How can a binder grip a surface where oily side chains lie right beside charged ones? This site on a HIT domain-containing protein mixes valine, isoleucine, leucine and phenylalanine with two arginines and a glutamate. A binder must cover the nonpolar groups while leaving the charges access to water or a polar partner.

Target sequence: MQPSVFTRIIRGELPAAKVYEDEHTFAFMDAGQVNPGHVIVATRRQVETILELDDELAGALFRTAARVARAVDAAFRPEGITVLQANRPAGWQTVPHVHLHVLPRHQGDGVELVWPRKEPPLAQLLELAARIRVE

Starting design, an 89-residue minibinder: RRFRLRYGDVVFELDDEEFRSFAYTFLEFMAYRGLDPAETRDFERRAEDGDRESFLAAAQAFFQRDGLRFFESEELVERFIESSIEDAR

Backbone model:
């Protein structure tokens, strides 16, 4: 597997403004700041999507994101915070390395999360739910 | 066949696999940094045309022009190039 740009940052092969690191996670400022305080929290181990992420690493990742979000809130006092994670191109993943964005948000900041709502009846929702087996 | 990439006084020699590793790494770096779309398309075109000498000449010019803006030191430029080549091995 070819090292991702995040693996290269973690190795010190590309510069980044580090925010926090521990055994499992590495957090640094996103080079393309959406709003001031926009942080990437990445797994140190290169895992491509959430589908290959084990439970313990998933837990460590989100715990770091929560710590980072609290620090961002204290430092930047945003009106809101969006935490998001993308998988595969259709999900808007651009770097093939699991990471969370911690995004400070403000009214009118130009960030739009819009999706067409569908309103299926409850019977259809029950049918869809029955197809999902959570292990 | 080997191809050459120069940065300062250092010359890197790349075989086919090393070129592919470097080119992939460089294009991913450009995408991550959100660099000039016209320049990014130019590098993508050179990679698609299979003209490895053309790709390397353009990358050499990029590092000479902009390397310190993005890597902070000549040592990090060299390390970036060297590691992308070594990862092919």
């Amino acid at each position: 597997m070819q090292p991702s740009v995040f693996t290269r940052i973690i190795r010190g092969e590309l510069p980044a403004a580090k925010v926090y690191e521990d055994e499992h996670t590495f957090a640094f400022m996103d080079a393309g700041q959406v709003n001031p305080g926009h942080v990437i929290v990445a797994t140190r181990r290169q895992v491509e999507t959430i589908l290959e992420l084990d439970d313990e690493l998933a837990g460590a990742l989100f715990r770091t994101a929560a710590r980072v979000a609290r620090a961002v809130d204290a430092a930047f006092r945003p009106e809101g915070i969006t935490v998001l994670q993308a998988n595969r191109p259709a999900g808007w993943q651009t770097v093939p390395h699991v990471h969370l964005h911690v995004l400070p948000r403000h009214q009118g900041d130009g960030v739009e999360l819009v999706w067409p709502r569908k309103e299926p009846p409850l019977a259809q929702l029950l049918e869809l739910a029955a197809r999902i087996r959570v292990e | 066949r080997r191809f050459r990439l120069r940065y300062g006084d250092v010359v890197f020699e790349l075989d086919d696999e090393e070129f592919r590793s470097f080119a992939y790494t460089f294009l991913e770096f450009m995408a991550y940094r959100g660099l000039d779309p016209a320049e990014t398309r130019d590098f993508e075109r050179r990679a698609e045309d299979g003209d490895r000498e053309s790709f390397l000449a353009a990358a050499q010019a990029f590092f000479q022009r902009d390397g310190l803006r993005f890597f902070e030191s000549e040592e990090l430029v060299e390390r970036f190039i060297e590691s992308s080549i070594e990862d092919a091995r």

Every structure here is modelled, and every binding verdict is a prediction drawn from that model rather than a measurement. Each design is made from, and compared with, the best so far, called the reference. Residues belong to the binder unless marked as the target's.

## Design 1

In which direction does Glu28→Ser/Phe29→Met/Phe71→Leu/Asp87→Asn shift predicted affinity?

Result: Sharply downward. In the reference, Glu28 rests against target Ser4 and Val5, both phenylalanines meet target Leu14, and Asp87 forms salt bridges with target Arg8 and Arg11. The variant has no reliable bound arrangement. Losing two rings and the arginines' charge partner is plausibly costly, but the four effects cannot be separated.

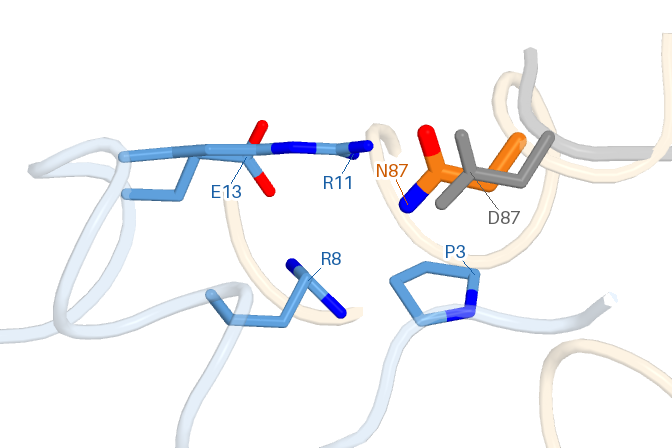
Asp87→Asn, with the old side chain gray, the new one orange, and target Pro3, Arg8, Arg11 and Glu13 blue. Dashes in these pictures mark polar contacts in a single prediction; only those that persist from model to model count as bonds in the text.

## Design 2

Is Arg2→Leu/Thr25→Ser/Leu76→Met/Ser84→Ala predicted to be beneficial, detrimental or neutral?

Result: Neutral, so the reference stays. Ser25 keeps threonine's hydrogen bond to target Arg8 but loses the one to target Gln2, and Glu28 loses its packing. The longer Met76 lies against target Glu13, Leu14 and Pro15, where leucine only grazes the surface. Positions 2 and 84 make little or no contact. Gains and losses may cancel.

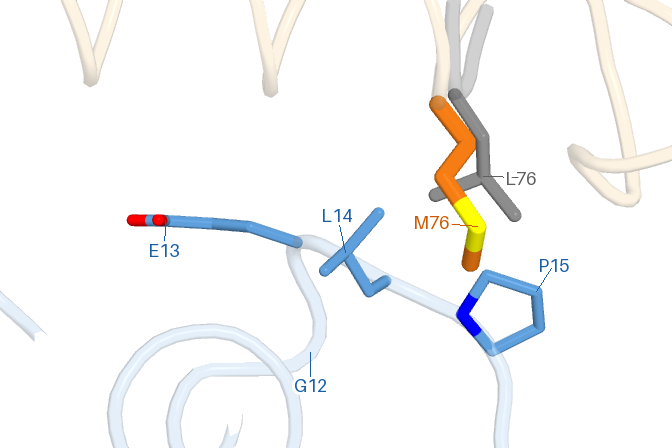
Leu76→Met beside target Gly12, Glu13, Leu14 and Pro15.

## Design 3

What is the expected binding outcome of Thr25→Ala?

Result: Probably improved binding, and this becomes the reference. In helix 1, Thr25 hydrogen-bonds to target Gln2 and Arg8, whereas alanine only brushes that arginine. Glu28 also loses its packing, so the contacts do not explain the gain. Perhaps threonine's bonds fail to repay the cost of stripping water from its hydroxyl.

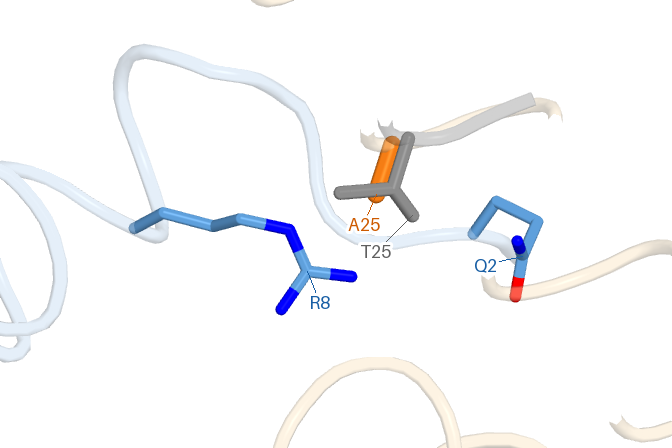
Thr25→Ala beside target Gln2 and Arg8.

## Design 4

Is the binder predicted to bind better with Phe80→Val?

Result: No, far worse. From helix 4, Phe80 presses against target Arg8 and Leu14; with valine, the binder cannot be placed with confidence. The short, branched side chain probably cannot span those two residues, and valine is also less suited to a helix.

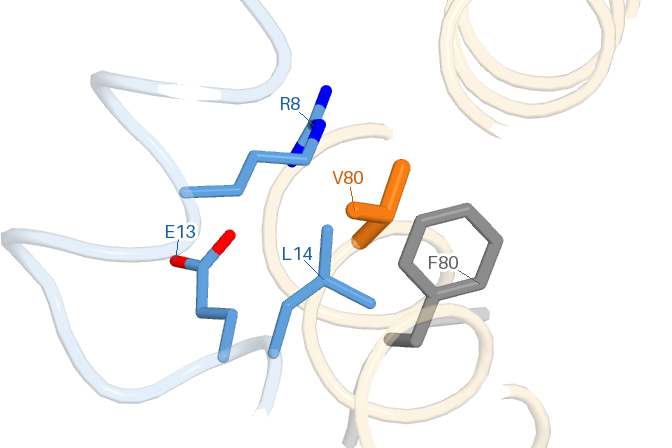
Phe80→Val, overlaid on the reference pose, with target Arg8, Glu13 and Leu14.

## Design 5

How would predicted binding shift if the binder took on Arg20→Gln/Tyr32→Phe/Arg79→Tyr/Ser83→Gln?

Result: It would likely weaken greatly. In the reference, Tyr32 covers target Val5, Phe6, Ile9 and Ala31. Arg79 hydrogen-bonds to the backbone of target Arg11, and Ser83 to target Arg8 and Glu13, while Arg20 has no stable partner. No dependable complex emerges for the variant. Disrupting helix 4's polar contacts is one possible cause.

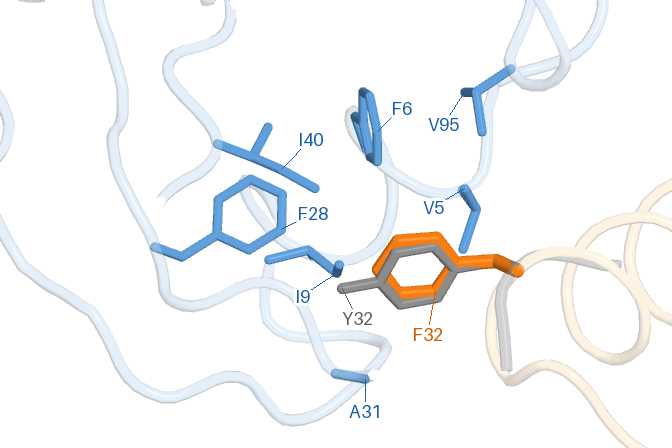
Tyr32→Phe among target residues including Val5, Phe6, Ile9 and Ala31.

## Design 6

How does Glu72→Gly/Ser84→Ala change modelled binding?

Result: It leaves binding about as is, and neither change is kept. Glycine gives up the contact between loop residue Glu72 and target Pro15, while position 84 skims target Arg8 as either serine or alanine. Neither original side chain appears essential.

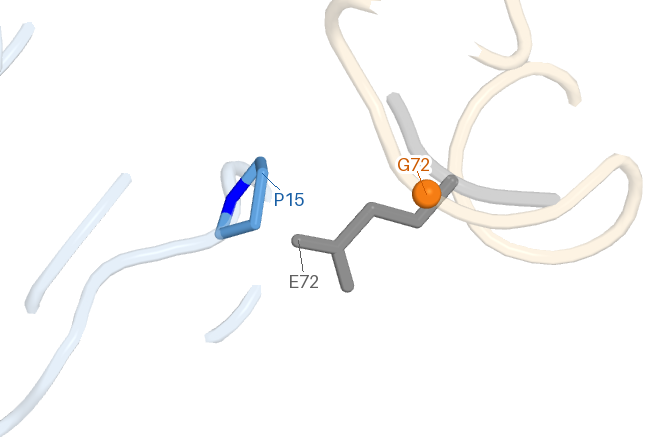
Glu72→Gly beside target Pro15.

## Design 7

Which way does Tyr32→Phe/Arg33→Gln move predicted affinity?

Result: Downward. Phe32 retains tyrosine's contacts with target Val5, Phe6 and Ile9, but both changed positions let go of target Ala31. Glu28 regains its packing without rescuing the design. The hold near target Ala31 may matter, though either change could be responsible.

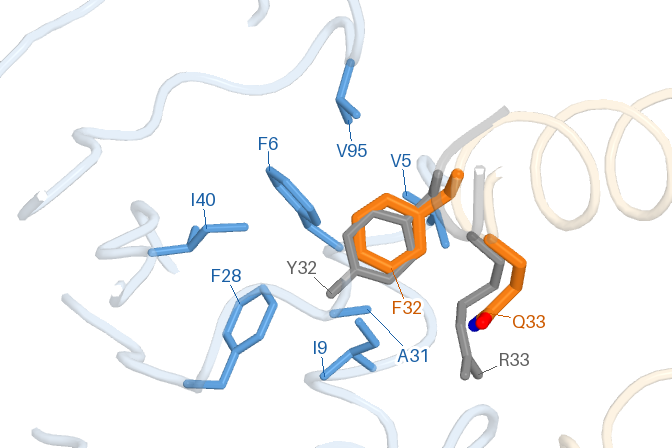
Tyr32→Phe/Arg33→Gln with target residues including Val5, Phe6, Ile9 and Ala31.

## Design 8

Which label fits the prediction for Phe29→Leu/Phe71→Arg: beneficial, detrimental or neutral?

Result: Strongly detrimental. Leu29 settles against target Leu14, which Phe29 only grazes, but Arg71 in helix 3 loses phenylalanine's contact with that leucine. Arg33 also leaves target Ala31, and Arg79 loses its bond to the target backbone. A charge probably makes a poor substitute for a ring beside this oily patch.

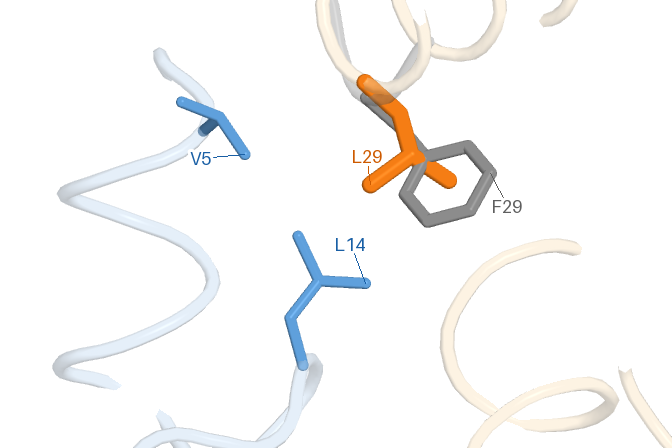
Phe29→Leu beside target Val5 and Leu14.

## Design 9

What binding outcome is expected from Phe29→Tyr/Tyr32→Trp?

Result: Probably much improved binding, and both changes enter the reference. Tyr29 turns light touches on target Val5 and Leu14 into firm packing. The larger Trp32 keeps tyrosine's partners and also reaches Phe28 and Ile40 in the target's strands. Glu28 regains its packing, while Arg33 loosens from target Ala31. Fuller coverage of the nonpolar surface may explain the gain, but this pair alone cannot show which ring matters.

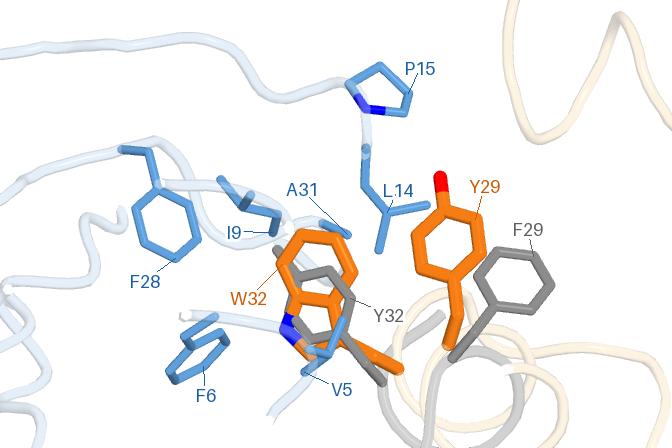
Phe29→Tyr/Tyr32→Trp with target residues including Val5, Leu14, Phe28 and Ala31.

## Design 10

Does Tyr29→Val/Arg33→Met/Leu76→Ile/Ser83→Arg give better predicted binding?

Result: No, much worse. Val29 keeps target Leu14 but loses target Val5, and Ile76 slackens on target Pro15. Arg83 trades serine's hydrogen bonds for a salt bridge with target Glu13, while nearing the like charge of target Arg11. Met33 gains packing against target Leu14 and Pro15. The missing ring and charge repulsion may outweigh the new contacts.

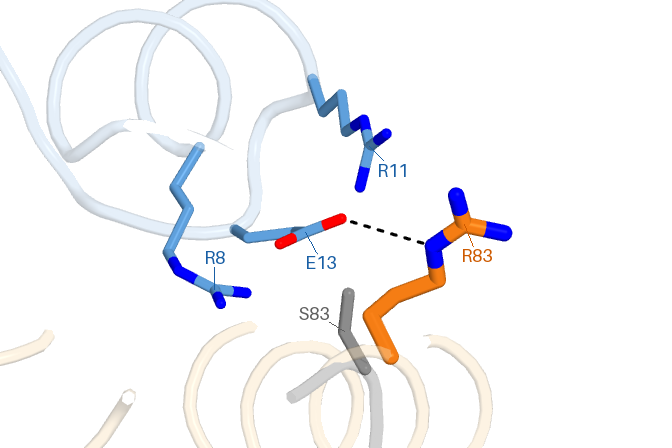
Ser83→Arg beside target Arg8, Arg11 and Glu13.

## Design 11

How would modelled binding respond to Trp32→Tyr?

Result: It would probably not shift, so Trp32 stays. Tyrosine gives up target Phe28 and Ile40 but hydrogen-bonds to the backbone of target Ala31, apparently an even exchange. This variant differs from design 3 only by Tyr29, which points to Phe29→Tyr as the main source of design 9's gain.

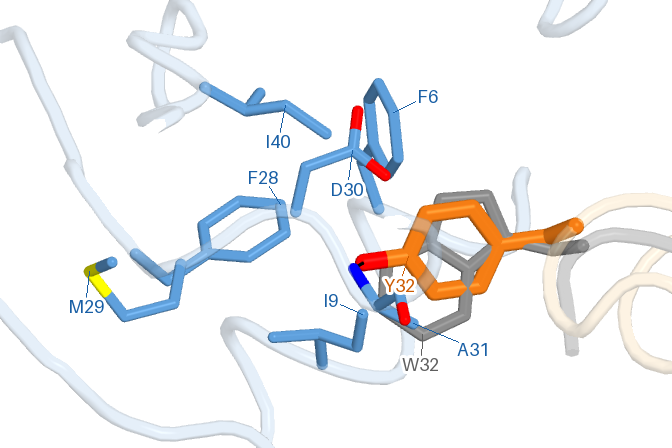
Trp32→Tyr with target residues including Phe6, Phe28, Ala31 and Ile40.

## Design 12

Briefly, what does Leu76→Met do to predicted binding?

Result: It leaves binding much the same and is not kept. Leucine meets target Pro15, while flexible methionine adds target Glu13 and Leu14. Tyr29 also reaches the proline. The wider contact may merely offset the cost of ordering a mobile side chain.

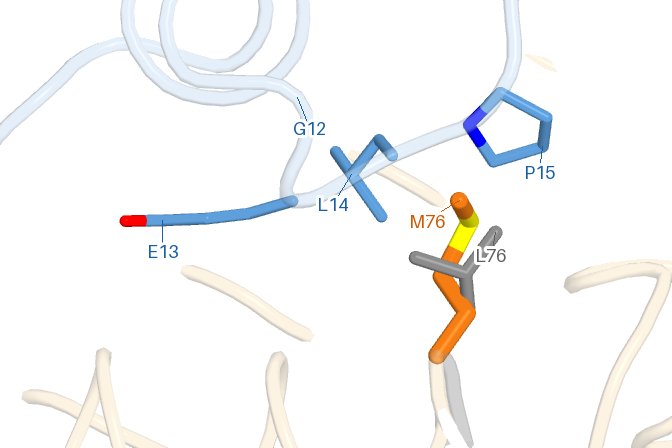
Leu76→Met with target Gly12, Glu13, Leu14 and Pro15.

## Design 13

In which direction does Phe71→Tyr shift computed affinity?

Result: Neither direction, and Phe71 remains. Both rings lie against target Leu14, and the added hydroxyl finds no target partner. The ring itself seems to be the useful part.

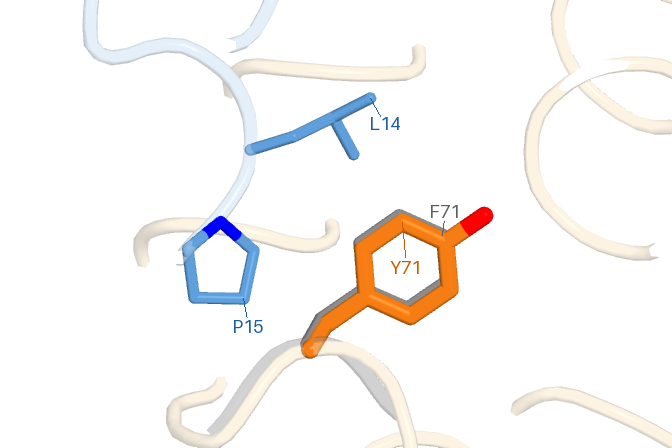
Phe71→Tyr beside target Leu14 and Pro15.

## Design 14

Is Tyr29→Phe/Ser84→Ile expected to be beneficial, detrimental or neutral?

Result: Detrimental. Phe29 holds target Leu14 but loses target Val5. Ile84 packs against target Arg8 more than serine does, yet Ala25 loses its packing there. Hydrogen bonds from Ser21 to target Gln2 and from Arg79 to target Gly12 also drop out. This fits a preference for Tyr29, although Ile84 may share the blame.

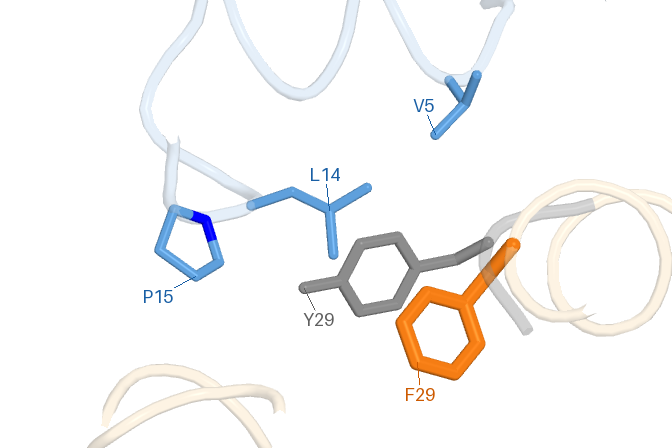
Tyr29→Phe beside target Val5, Leu14 and Pro15.

## Design 15

What is the expected effect of Glu28→Lys/Phe80→Leu on binding?

Result: Probably greatly diminished binding. In the reference, Glu28 lies against target Ser4 and Val5 and hydrogen-bonds to the valine's backbone, while Phe80 spans target Arg8 and Leu14. The variant finds no convincing fit. Lysine cannot accept a hydrogen bond as glutamate does, and design 4 suggests that losing Phe80 could be damaging enough alone.

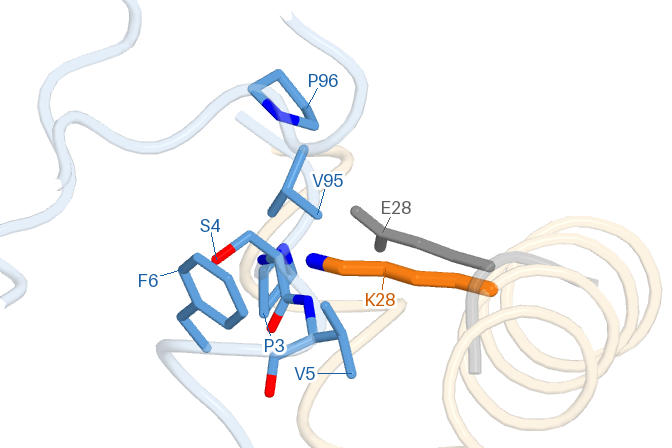
Glu28→Lys, overlaid on the reference pose, with target residues including Ser4, Val5 and Pro96.

## Design 16

Is the binder expected to hold the target better with Glu28→Leu/Tyr29→Ile/Arg33→Phe/Ser84→Trp?

Result: No, far worse. The changes remove Glu28's hydrogen-bonding group and the Tyr29 ring that links target Val5 and Leu14. They also put bulky rings where Arg33 and Ser84 only skim the target. With the variant's placement uncertain, the cause is unclear, but added hydrophobicity is evidently not enough.

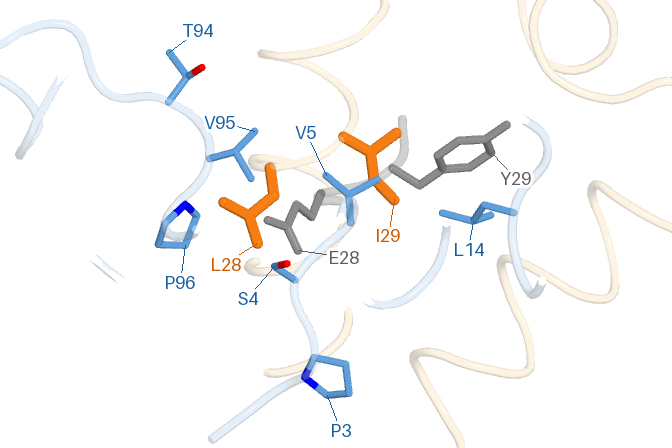
Glu28→Leu/Tyr29→Ile with target residues including Ser4, Val5, Leu14 and Pro96.

## Design 17

How would predicted binding shift with Tyr24→Pro/Trp32→Tyr/Phe70→Tyr/Leu76→Met?

Result: It would probably strengthen, and all four changes enter the reference. Tyr32 gives up target Ile9 and Phe28 but gains target Val95 and a hydrogen bond to the backbone of target Ala31. Met76 extends from target Pro15 across target Glu13 and Leu14, and Glu28 reaches target Pro96. Pro24 largely withdraws from target Gln2, position 70 still only brushes target Pro15, and Ala25 and Ser83 loosen from target Arg8.

The changes at 32 and 76 are each neutral alone, so the gain may come from Pro24, Tyr70 or the combination. The contacts do not settle which.

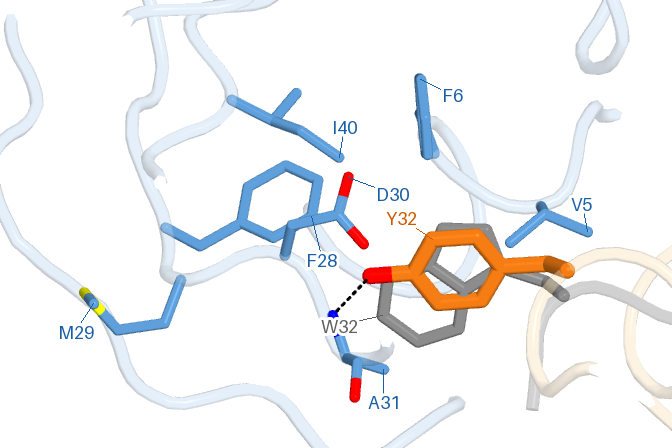
Trp32→Tyr among target residues including Val5, Phe6, Phe28, Ala31 and Ile40.

## Design 18

In short, how does Tyr70→Arg/Asp87→Trp alter predicted binding?

Result: It erodes binding severely. Trp87 lies along target Met1, Gln2 and Pro3, sacrificing aspartate's salt bridges to target Arg8 and Arg11. Ser83 and Ser84 gain hydrogen bonds to target Arg8, but Ser83 leaves target Glu13. Position 70 stays marginal at the interface, making the lost charge pairing the likelier cause.

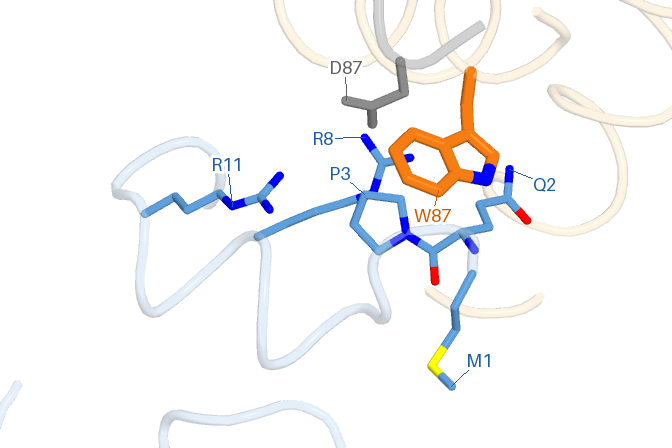
Asp87→Trp beside target Met1, Gln2, Pro3, Arg8 and Arg11.

## Design 19

Which way does Arg20→Gln/Ala25→Glu/Glu28→Leu/Tyr32→Phe move predicted affinity?

Result: Steeply downward. Leu28 and Phe32 lack the groups that hydrogen-bond to the backbone of target Val5 and Ala31. Glu25 adds bulk and charge near target Gln2 and Arg8, while Arg20 has little contact to lose. No trustworthy complex emerges, so the missing bonds are only a plausible explanation.

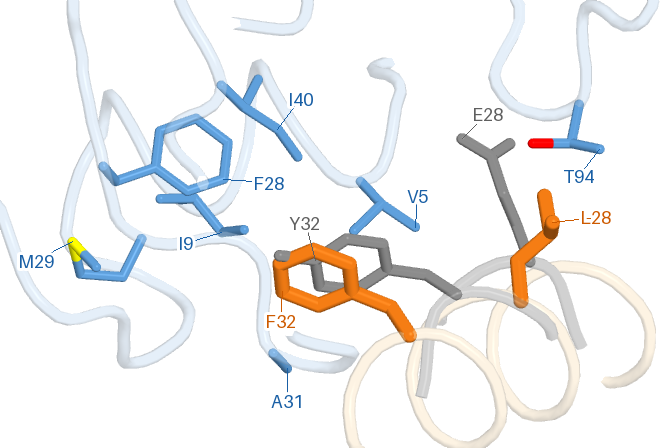
Glu28→Leu/Tyr32→Phe with target residues including Val5, Ile9, Ala31 and Ile40.

## What does this target want from a binder?

The overall best is design 17, predicted to bind far better than the start. It carries Tyr24→Pro/Thr25→Ala/Phe29→Tyr/Phe70→Tyr/Leu76→Met, with position 32 back at its original tyrosine, and its interface is modelled with confidence.

Final sequence: RRFRLRYGDVVFELDDEEFRSFAPAFLEYMAYRGLDPAETRDFERRAEDGDRESFLAAAQAFFQRDGLRYFESEEMVERFIESSIEDAR

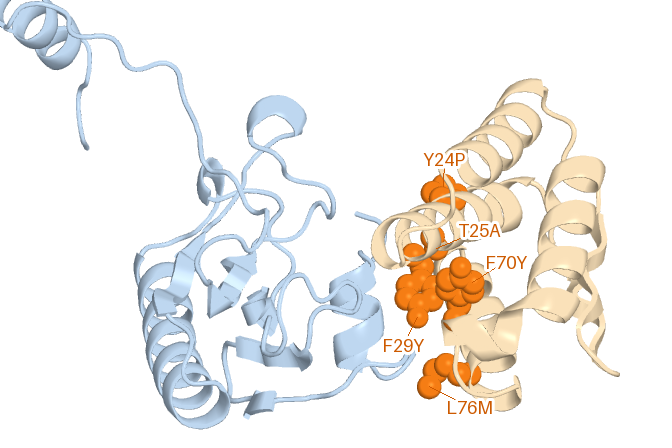
The final complex, with the target pale blue, the binder pale orange and side chains that differ from the start as orange spheres.

The predictions favor an aromatic centre held in place by polar contacts. On helix 1, they favor tyrosine at 29, spanning target Val5 and Leu14, and tyrosine or tryptophan at 32, against target Val5, Phe6, Ala31 and Ile40. Alanine is preferred over threonine at 25, and Glu28 supplies a hydrogen bond to the target backbone. Phe80 and a ring at 71, either phenylalanine or tyrosine, complete the cover over target Leu14, with leucine or methionine nearby at 76.

At the polar edge, the favored design pairs Ser21 with target Gln2, the small Ser83 with target Glu13, and the acidic Asp87 with target Arg8 and Arg11.

The clearest thing to avoid is shrinking Phe80. With less certainty, because the changes come in groups, the predictions also disfavor aliphatic residues at 29, phenylalanine at 32, arginine at 71, long side chains at 83, and replacing Glu28 or Asp87. Extra contact alone does not reliably improve predicted binding, especially when it costs a ring or a charge pair.